# Editing a minibinder against a clostridial PqqD family protein

The target is a PqqD family protein from Clostridia.

Target sequence: MKIKDGYSLKNVAGTYMIVPLGDNFVDFTSVITTNETGAFLWECLNSQKTKEEICDAVMSEFEGASREIVERDLNRFIEELDKNNMLEKDS

Starting minibinder: MKKKRKNYKFIFLTINLNEKDADKAIKLILNIIKFFKKKYGPNSIIIITVKIKKESAKDFLKELLKYVKKQ

A model of the two together, with the target as the first chain:
């Protein structure tokens, strides 16, 4: 899975926002806003990854994370991206 | 050498903004992120989906681009 082309992470006054580019602007009704730490997840999904690879990256980046909790949180994040049509599912 | 981020925490929230003024809407979003960073610490993953009314989306994006510094 990977974030579709045509979305960009922008630094907006010290906060990060994922904004649509080009044709994705037509359906723009949501902006995903994150902190510097959340930008780490966006970078993970800016290239083709399996859910397991993303989970491994989080487990390597953070202390005190259980795999079960990380998987649950990633599922919620992935669901939100999918609901907003931001994911390439077949990669 | 490699430092792991302490205290894994994932904060996920969805909000609906009814603010029509794009500059005020952006400032509200920035304040919400600031609040959660203070409450949960800088190492928390904070994801906030902000739903914008369709009629406001164009003005919001135009104003947001003014905040973005050129690189």
């Amino acid at each position: 899975m990977k974030i579709k082309d045509g979305y960009s992470l922008k630094n907006v006054a010290g906060t990060y926002m994922i904004v649509p580019l080009g044709d994705n602007f037509v359906d723009f009704t949501s902006v995903i806003t994150t902190n510097e730490t959340g930008a780490f997840l966006w970078e993970c999904l800016n290239s083709q990854k399996t859910k397991e690879e993303i989970c491994d990256a989080v487990m390597s980046e953070f202390e005190g994370a259980s795999r079960e909790i990380v998987e649950r949180d990633l599922n919620r994040f992935i669901e939100e991206l999918d609901k907003n049509n931001m994911l390439e599912k077949d990669s | 050498m490699k430092k792991k981020r302490k205290n894994y925490k994932f904060i996920f929230l969805t909000i609906n903004l009814n603010e029509k003024d794009a500059d005020k809407a952006i400032k509200l979003i920035l304040n919400i992120i600031k609040f959660f960073k203070k409450k949960y610490g800088p190492n928390s993953i904070i994801i906030i989906t902000v739903k914008i009314k369709k009629e406001s989306a164009k003005d919001f994006l135009k104003e947001l681009l003014k905040y973005v510094k050129k690189q």

All structures and binding effects here are computed from modelled interfaces, not measured.

## Helix 1 and the binder's strands

The model says Leu30Lys leaves the interface about as strong as in the reference, the best design so far, which for now is the starting minibinder. In the binder's first helix, Leu30 rests against the target's Val12 and Thr15. Lysine keeps Thr15 and exchanges the Val12 contact for a hydrogen bond to the backbone of target Ala13. The polar gain may offset the hydrophobic loss, and the reference is unchanged.

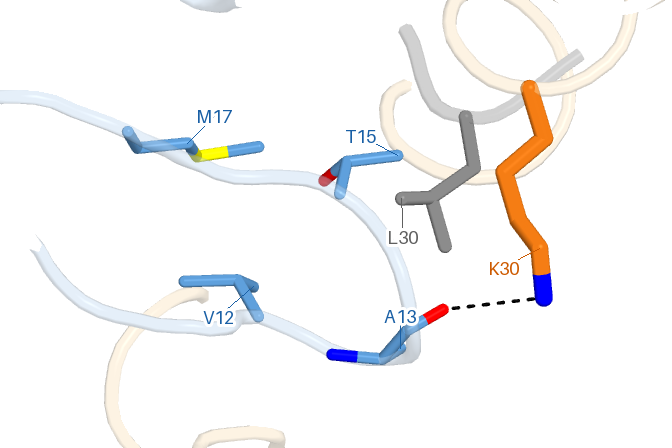
Leu30Lys beside target Val12, Ala13, Thr15 and Met17, with the old side chain in gray, the new one in orange and target residues in blue. In every panel, a dashed line is a polar contact in that particular model; the discussion ignores those that don't recur across predictions.

Relative to the reference, Ile48His greatly weakens the predicted association and is dropped. Ile48 lies in the binder's second strand, which pairs backbone to backbone with the target at Thr33. Histidine preserves that pairing and even adds hydrogen bonding to Thr33, while the distant binder Arg5 loses its hold on target Thr37. The local contacts do not explain so large a setback. One possibility is that the strand needs isoleucine, a branched hydrophobic residue well suited to sheets, to hold its shape.

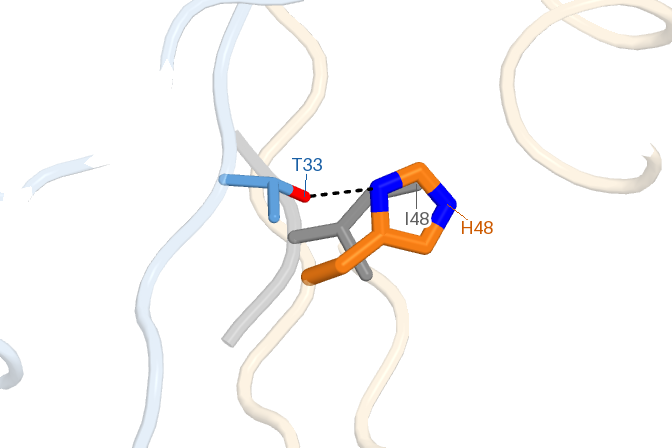
Ile48His next to target Thr33.

According to the prediction, the Lys51Asn design binds much as the reference does. Further along the same strand, Lys51 only grazes the target's Thr29 and Ser30, whereas asparagine forms a hydrogen bond to Ser30. Such a bond may earn little if it simply replaces one to water. Lys51 stays.

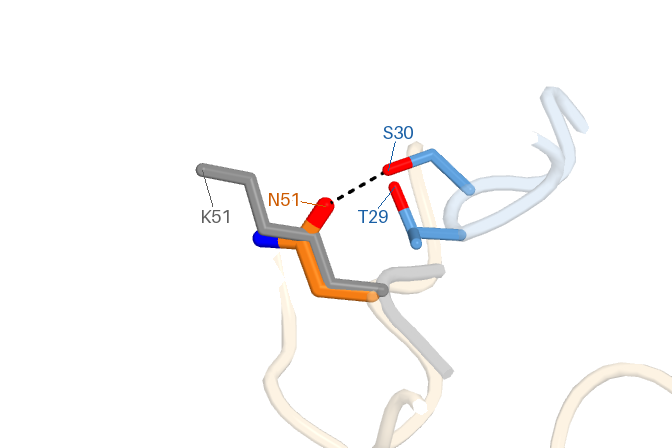
Lys51Asn with target Thr29 and Ser30.

With Thr14Asp, computed target engagement is comparable to the reference. Thr14, in the binder's first strand, sits at the limit of contact with target Glu80. Aspartate puts a negative charge near that negative side chain, but the repulsion seems tolerable, perhaps because the position is peripheral. The edit is not kept.

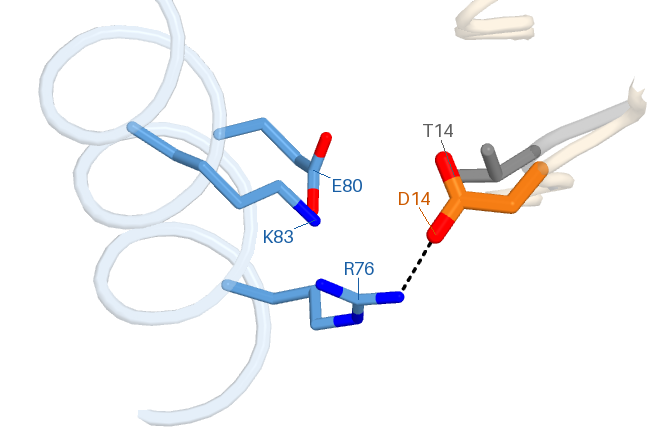
Thr14Asp near target Arg76, Glu80 and Lys83.

## The N-terminal loop and helix 1

The model finds the interface about equally strong with Arg5His. From the binder's N-terminal loop, Arg5 forms a salt bridge with target Glu61 and a hydrogen bond to Thr37. Histidine gives up both, yet still lies against the target's Thr37 and Phe62 and keeps the backbone hydrogen bonds with Glu61 and Glu63. This suggests that the loop's placement matters more than its charge here. The reference retains arginine.

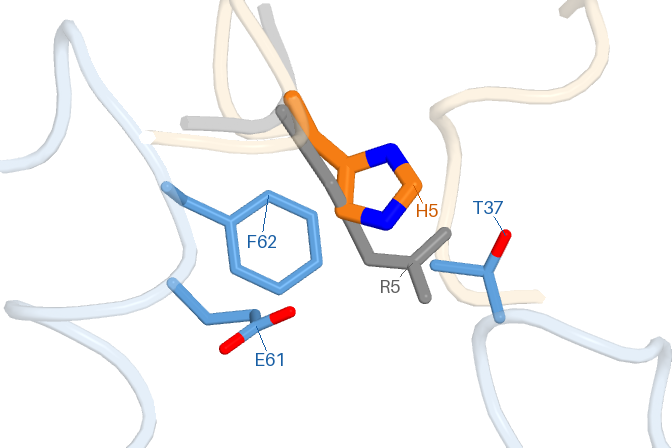
Arg5His among target Thr37, Glu61 and Phe62.

Tyr8Phe does not appreciably alter the predicted association. In the same loop, Tyr8 settles into a hydrophobic patch formed by the target's Val58, Phe62, Ala65 and Val70, and hydrogen-bonds to Asp73. Phenylalanine lacks the hydroxyl and loses the Asp73 bond and the Val70 contact, but it covers the rest of the patch and makes a backbone hydrogen bond with Glu63. The hydroxyl appears dispensable, though removing it brings no gain, so Tyr8 remains.

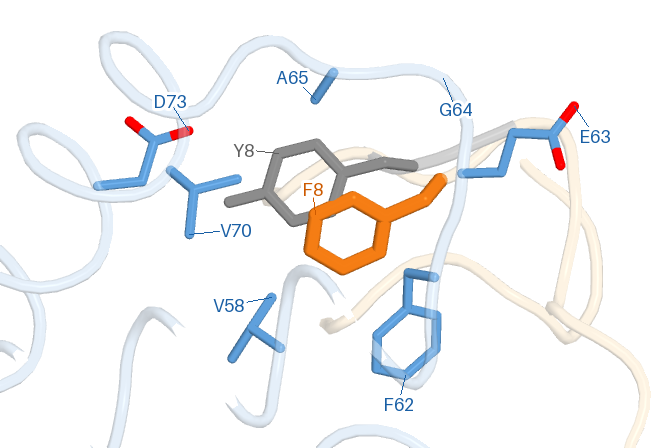
Tyr8Phe with surrounding target residues, including Val58, Phe62, Ala65, Val70 and Asp73.

The Ile33Gln design is predicted to bind better than the reference. In helix 1, Ile33 touches the target's Thr15, Thr33 and Thr34. Glutamine stays against Thr15 and Thr34 and hydrogen-bonds to both the side chain and the backbone of Thr33. Threonines offer hydroxyls as well as methyl groups, so an amide plausibly suits this surface better than a pure hydrocarbon. Nearby, binder Ile48 gains a further backbone hydrogen bond to Thr33. This design becomes the reference, and Gln33 is carried forward.

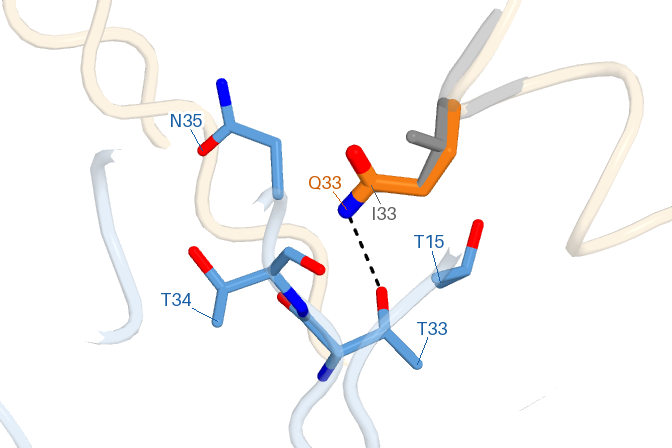
Ile33Gln facing target Thr15, Thr33, Thr34 and Asn35.

## Around strand 2 and helix 2

The computed effect of Pro42His on target engagement is negligible. Pro42 sits in the binder loop leading into strand 2 and hydrogen-bonds to target Thr37 through its backbone. Histidine makes the same bond, which probably explains why the side chain matters little. Proline stays.

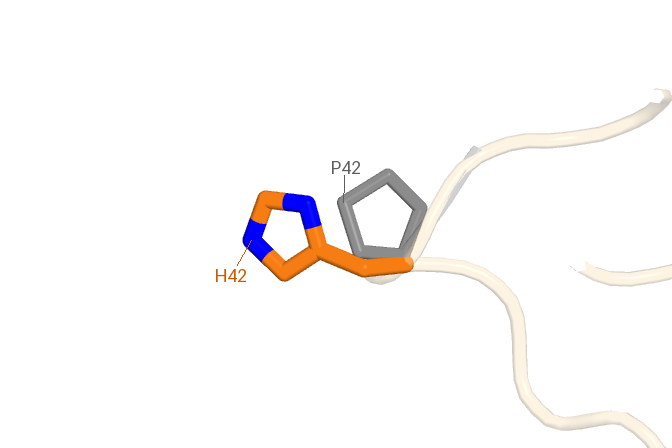
Pro42His, with no target residue near enough to be drawn.

The model says Thr49Trp leaves the strength of the interface essentially intact. In strand 2, Thr49 touches and hydrogen-bonds to target Glu80. Tryptophan hydrogen-bonds to target Ser30 instead and spreads across Ile32, Phe77, Glu80, Leu81, Asn84 and Met86. The contacts do not explain why this larger footprint brings no benefit, a reminder that covering more surface need not improve a design. The edit is set aside.

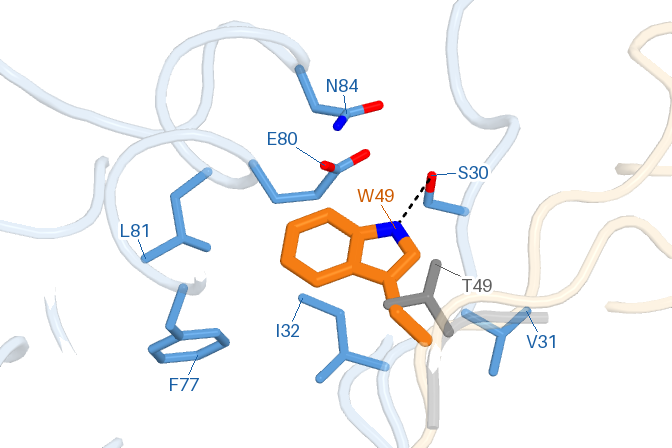
Thr49Trp amid target residues including Ser30, Ile32, Phe77, Glu80, Leu81 and Asn84.

Relative to the reference, Val68His makes little difference to the modelled association. Val68, near the end of the binder's second helix, touches target Lys10. Histidine finds no consistent partner, and binder Leu64 also loses contact with target Val19. Valine's contact with Lys10 therefore seems to contribute little. The reference is unchanged.

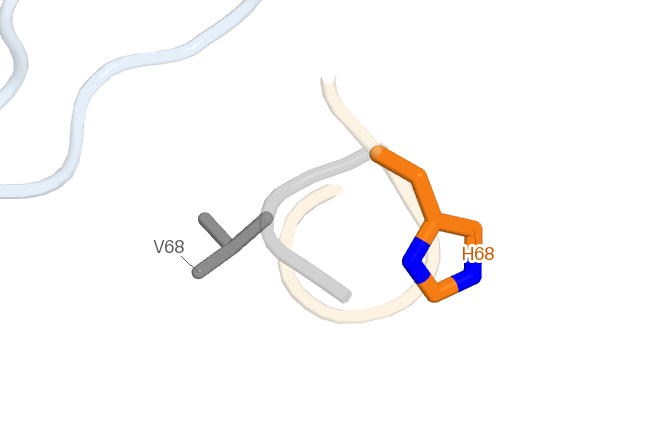
Val68His, with the old binder overlaid on the new pose and no target residue near enough to be drawn.

## The loops and strand 1

According to the prediction, the Tyr8Lys design binds worse than the reference. Where tyrosine covers the target's Val58, Phe62, Ala65 and Val70 and bonds to Glu63 and Asp73, lysine makes no lasting contact, even with those acidic residues nearby. Binder Arg5 also lets go of target Thr37. Since phenylalanine is tolerated here and lysine is not, the likely requirement is a hydrophobic ring to fill the patch and steady the loop. The edit is rejected.

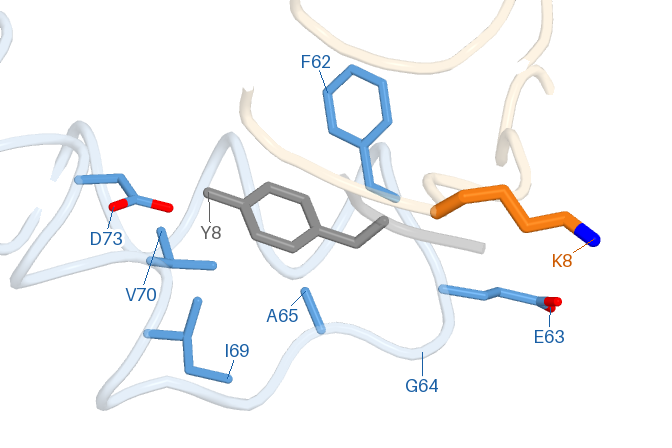
Tyr8Lys with target residues including Phe62, Glu63, Ala65, Val70 and Asp73.

Predicted target engagement with Asn43Ser is on a par with the reference. In the binder loop before strand 2, asparagine and serine alike only brush the target's Thr37 and Phe62. Swapping one small polar residue for another leaves this marginal contact as it is, and Asn43 is retained.

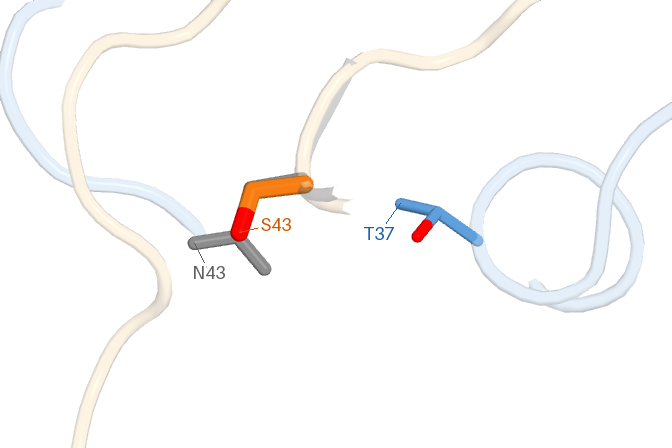
Asn43Ser near target Thr37.

The model shows no real change in interface strength with Phe12His. In the binder's first strand, Phe12 lies against the target's Arg76 and Glu80, and histidine does the same. With charged neighbours like these, a flat ring may be enough whether or not it is strongly hydrophobic. Phe12 stays.

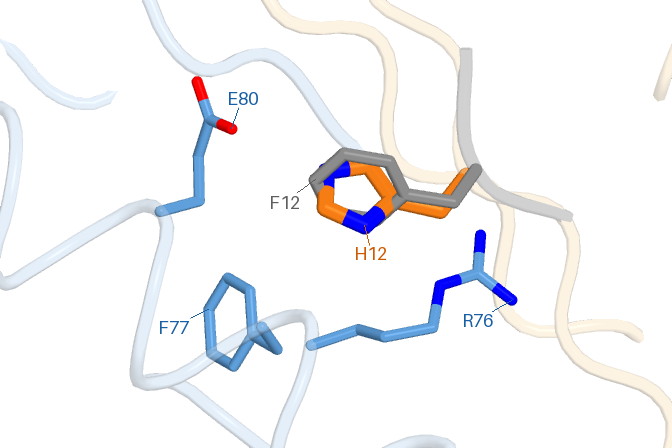
Phe12His beside target Arg76, Phe77 and Glu80.

Lys6Tyr sharply weakens the predicted association relative to the reference. Lys6, in the N-terminal loop, has only glancing contact with target Glu63. The new tyrosine lands on the target's Val58, Phe62, Ala65 and Val70 and hydrogen-bonds to Asp73, occupying the site that Tyr8 fills in the reference. Binder Lys4 now makes the backbone bonds with target Glu61 and Glu63 that Arg5 makes in the reference, and Arg5 loses target Thr37. The loop appears to slip out of register, so the added ring probably competes with an existing anchor. The edit is discarded.

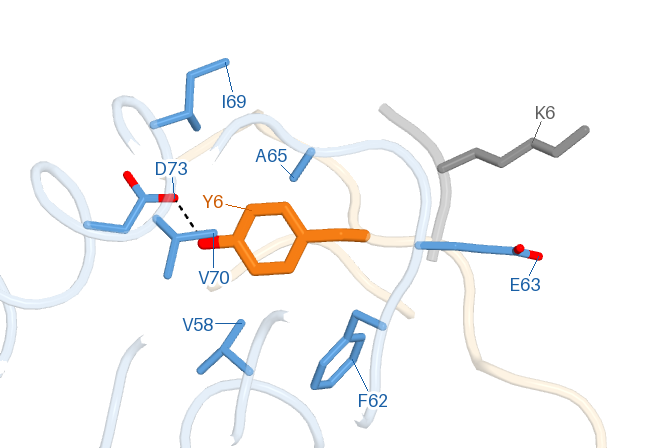
Lys6Tyr, with the old binder overlaid on the new pose, near target residues including Val58, Phe62, Glu63, Ala65, Val70 and Asp73.

## Along helix 2

The Lys54Asn design is expected to bind about as well as the reference. At the start of helix 2, Lys54 leans on target Thr29. The shorter asparagine scarcely reaches it, and binder Ile52 loses its packing against Thr29 too. These contacts at the rim seem to matter little, and lysine is kept.

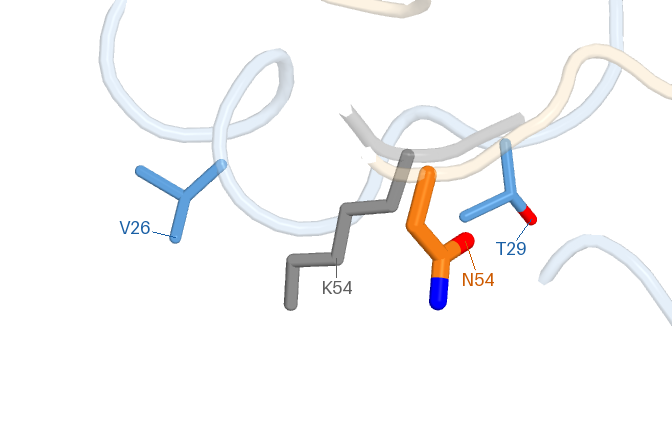
Lys54Asn near target Val26 and Thr29.

With Val68Leu, computed target engagement improves on the reference. Valine touches only target Lys10, while the longer leucine also reaches Val12, and binder Gln71 gains a hydrogen bond to the backbone of target Ala13. Some packing against the target's Phe28 and Val19 is lost earlier in the helix. Leucine suits helices better than valine does and, unlike histidine, extends the hydrophobic contact, either of which could explain the gain. This design becomes the reference.

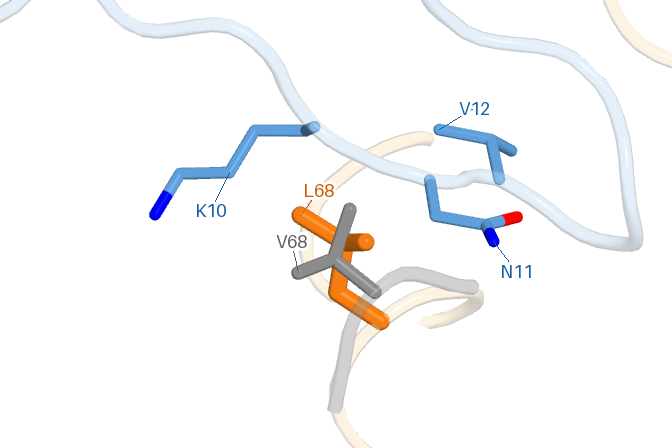
Val68Leu against target Lys10, Asn11 and Val12.

## The whole complex

The best design carries Ile33Gln and Val68Leu. It is predicted to bind far better than the starting minibinder, and its interface is modelled with confidence.

Final sequence: MKKKRKNYKFIFLTINLNEKDADKAIKLILNIQKFFKKKYGPNSIIIITVKIKKESAKDFLKELLKYLKKQ

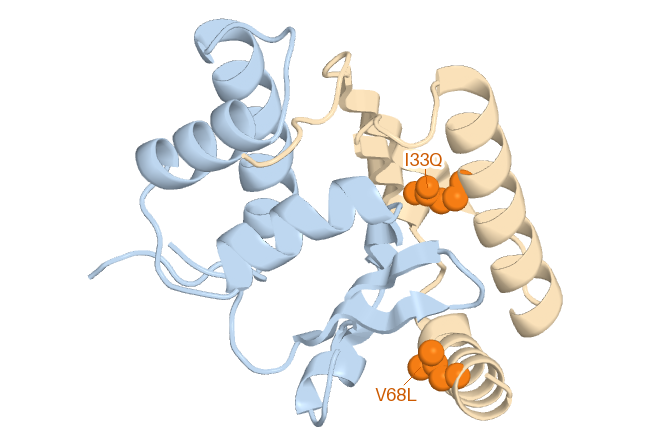
The final complex, with the target in pale blue, the binder in pale orange and the Ile33Gln and Val68Leu side chains as orange spheres.

## What this target wants

The predictions favor a binder strand, here running from Ile45 to Val50, whose backbone hydrogen-bonds along the target's Val31 to Asn35. Within that strand they prefer isoleucine to histidine at position 48, despite the extra bonds histidine makes.

On either side, they favor matching the side chain to the local surface. An aromatic residue at binder position 8, tyrosine or phenylalanine, suits the hydrophobic patch around target Val58, Phe62 and Ala65. Glutamine at binder position 33 suits the threonine cluster by hydrogen-bonding to target Thr33. Leucine at binder position 68 reaches the target's Lys10 and Val12, extending the face on which the binder's Phe60, Leu61 and Leu64, all untested, meet target Met17, Val19, Phe25 and Phe28.

Besides histidine at 48, the predictions argue against lysine at binder position 8 and against a competing tyrosine at position 6. They are largely indifferent to the substitutions tried at binder positions 5, 12, 14, 30, 42, 43, 49, 51 and 54, where neither a new hydrogen bond nor a larger footprint is enough on its own to improve the design.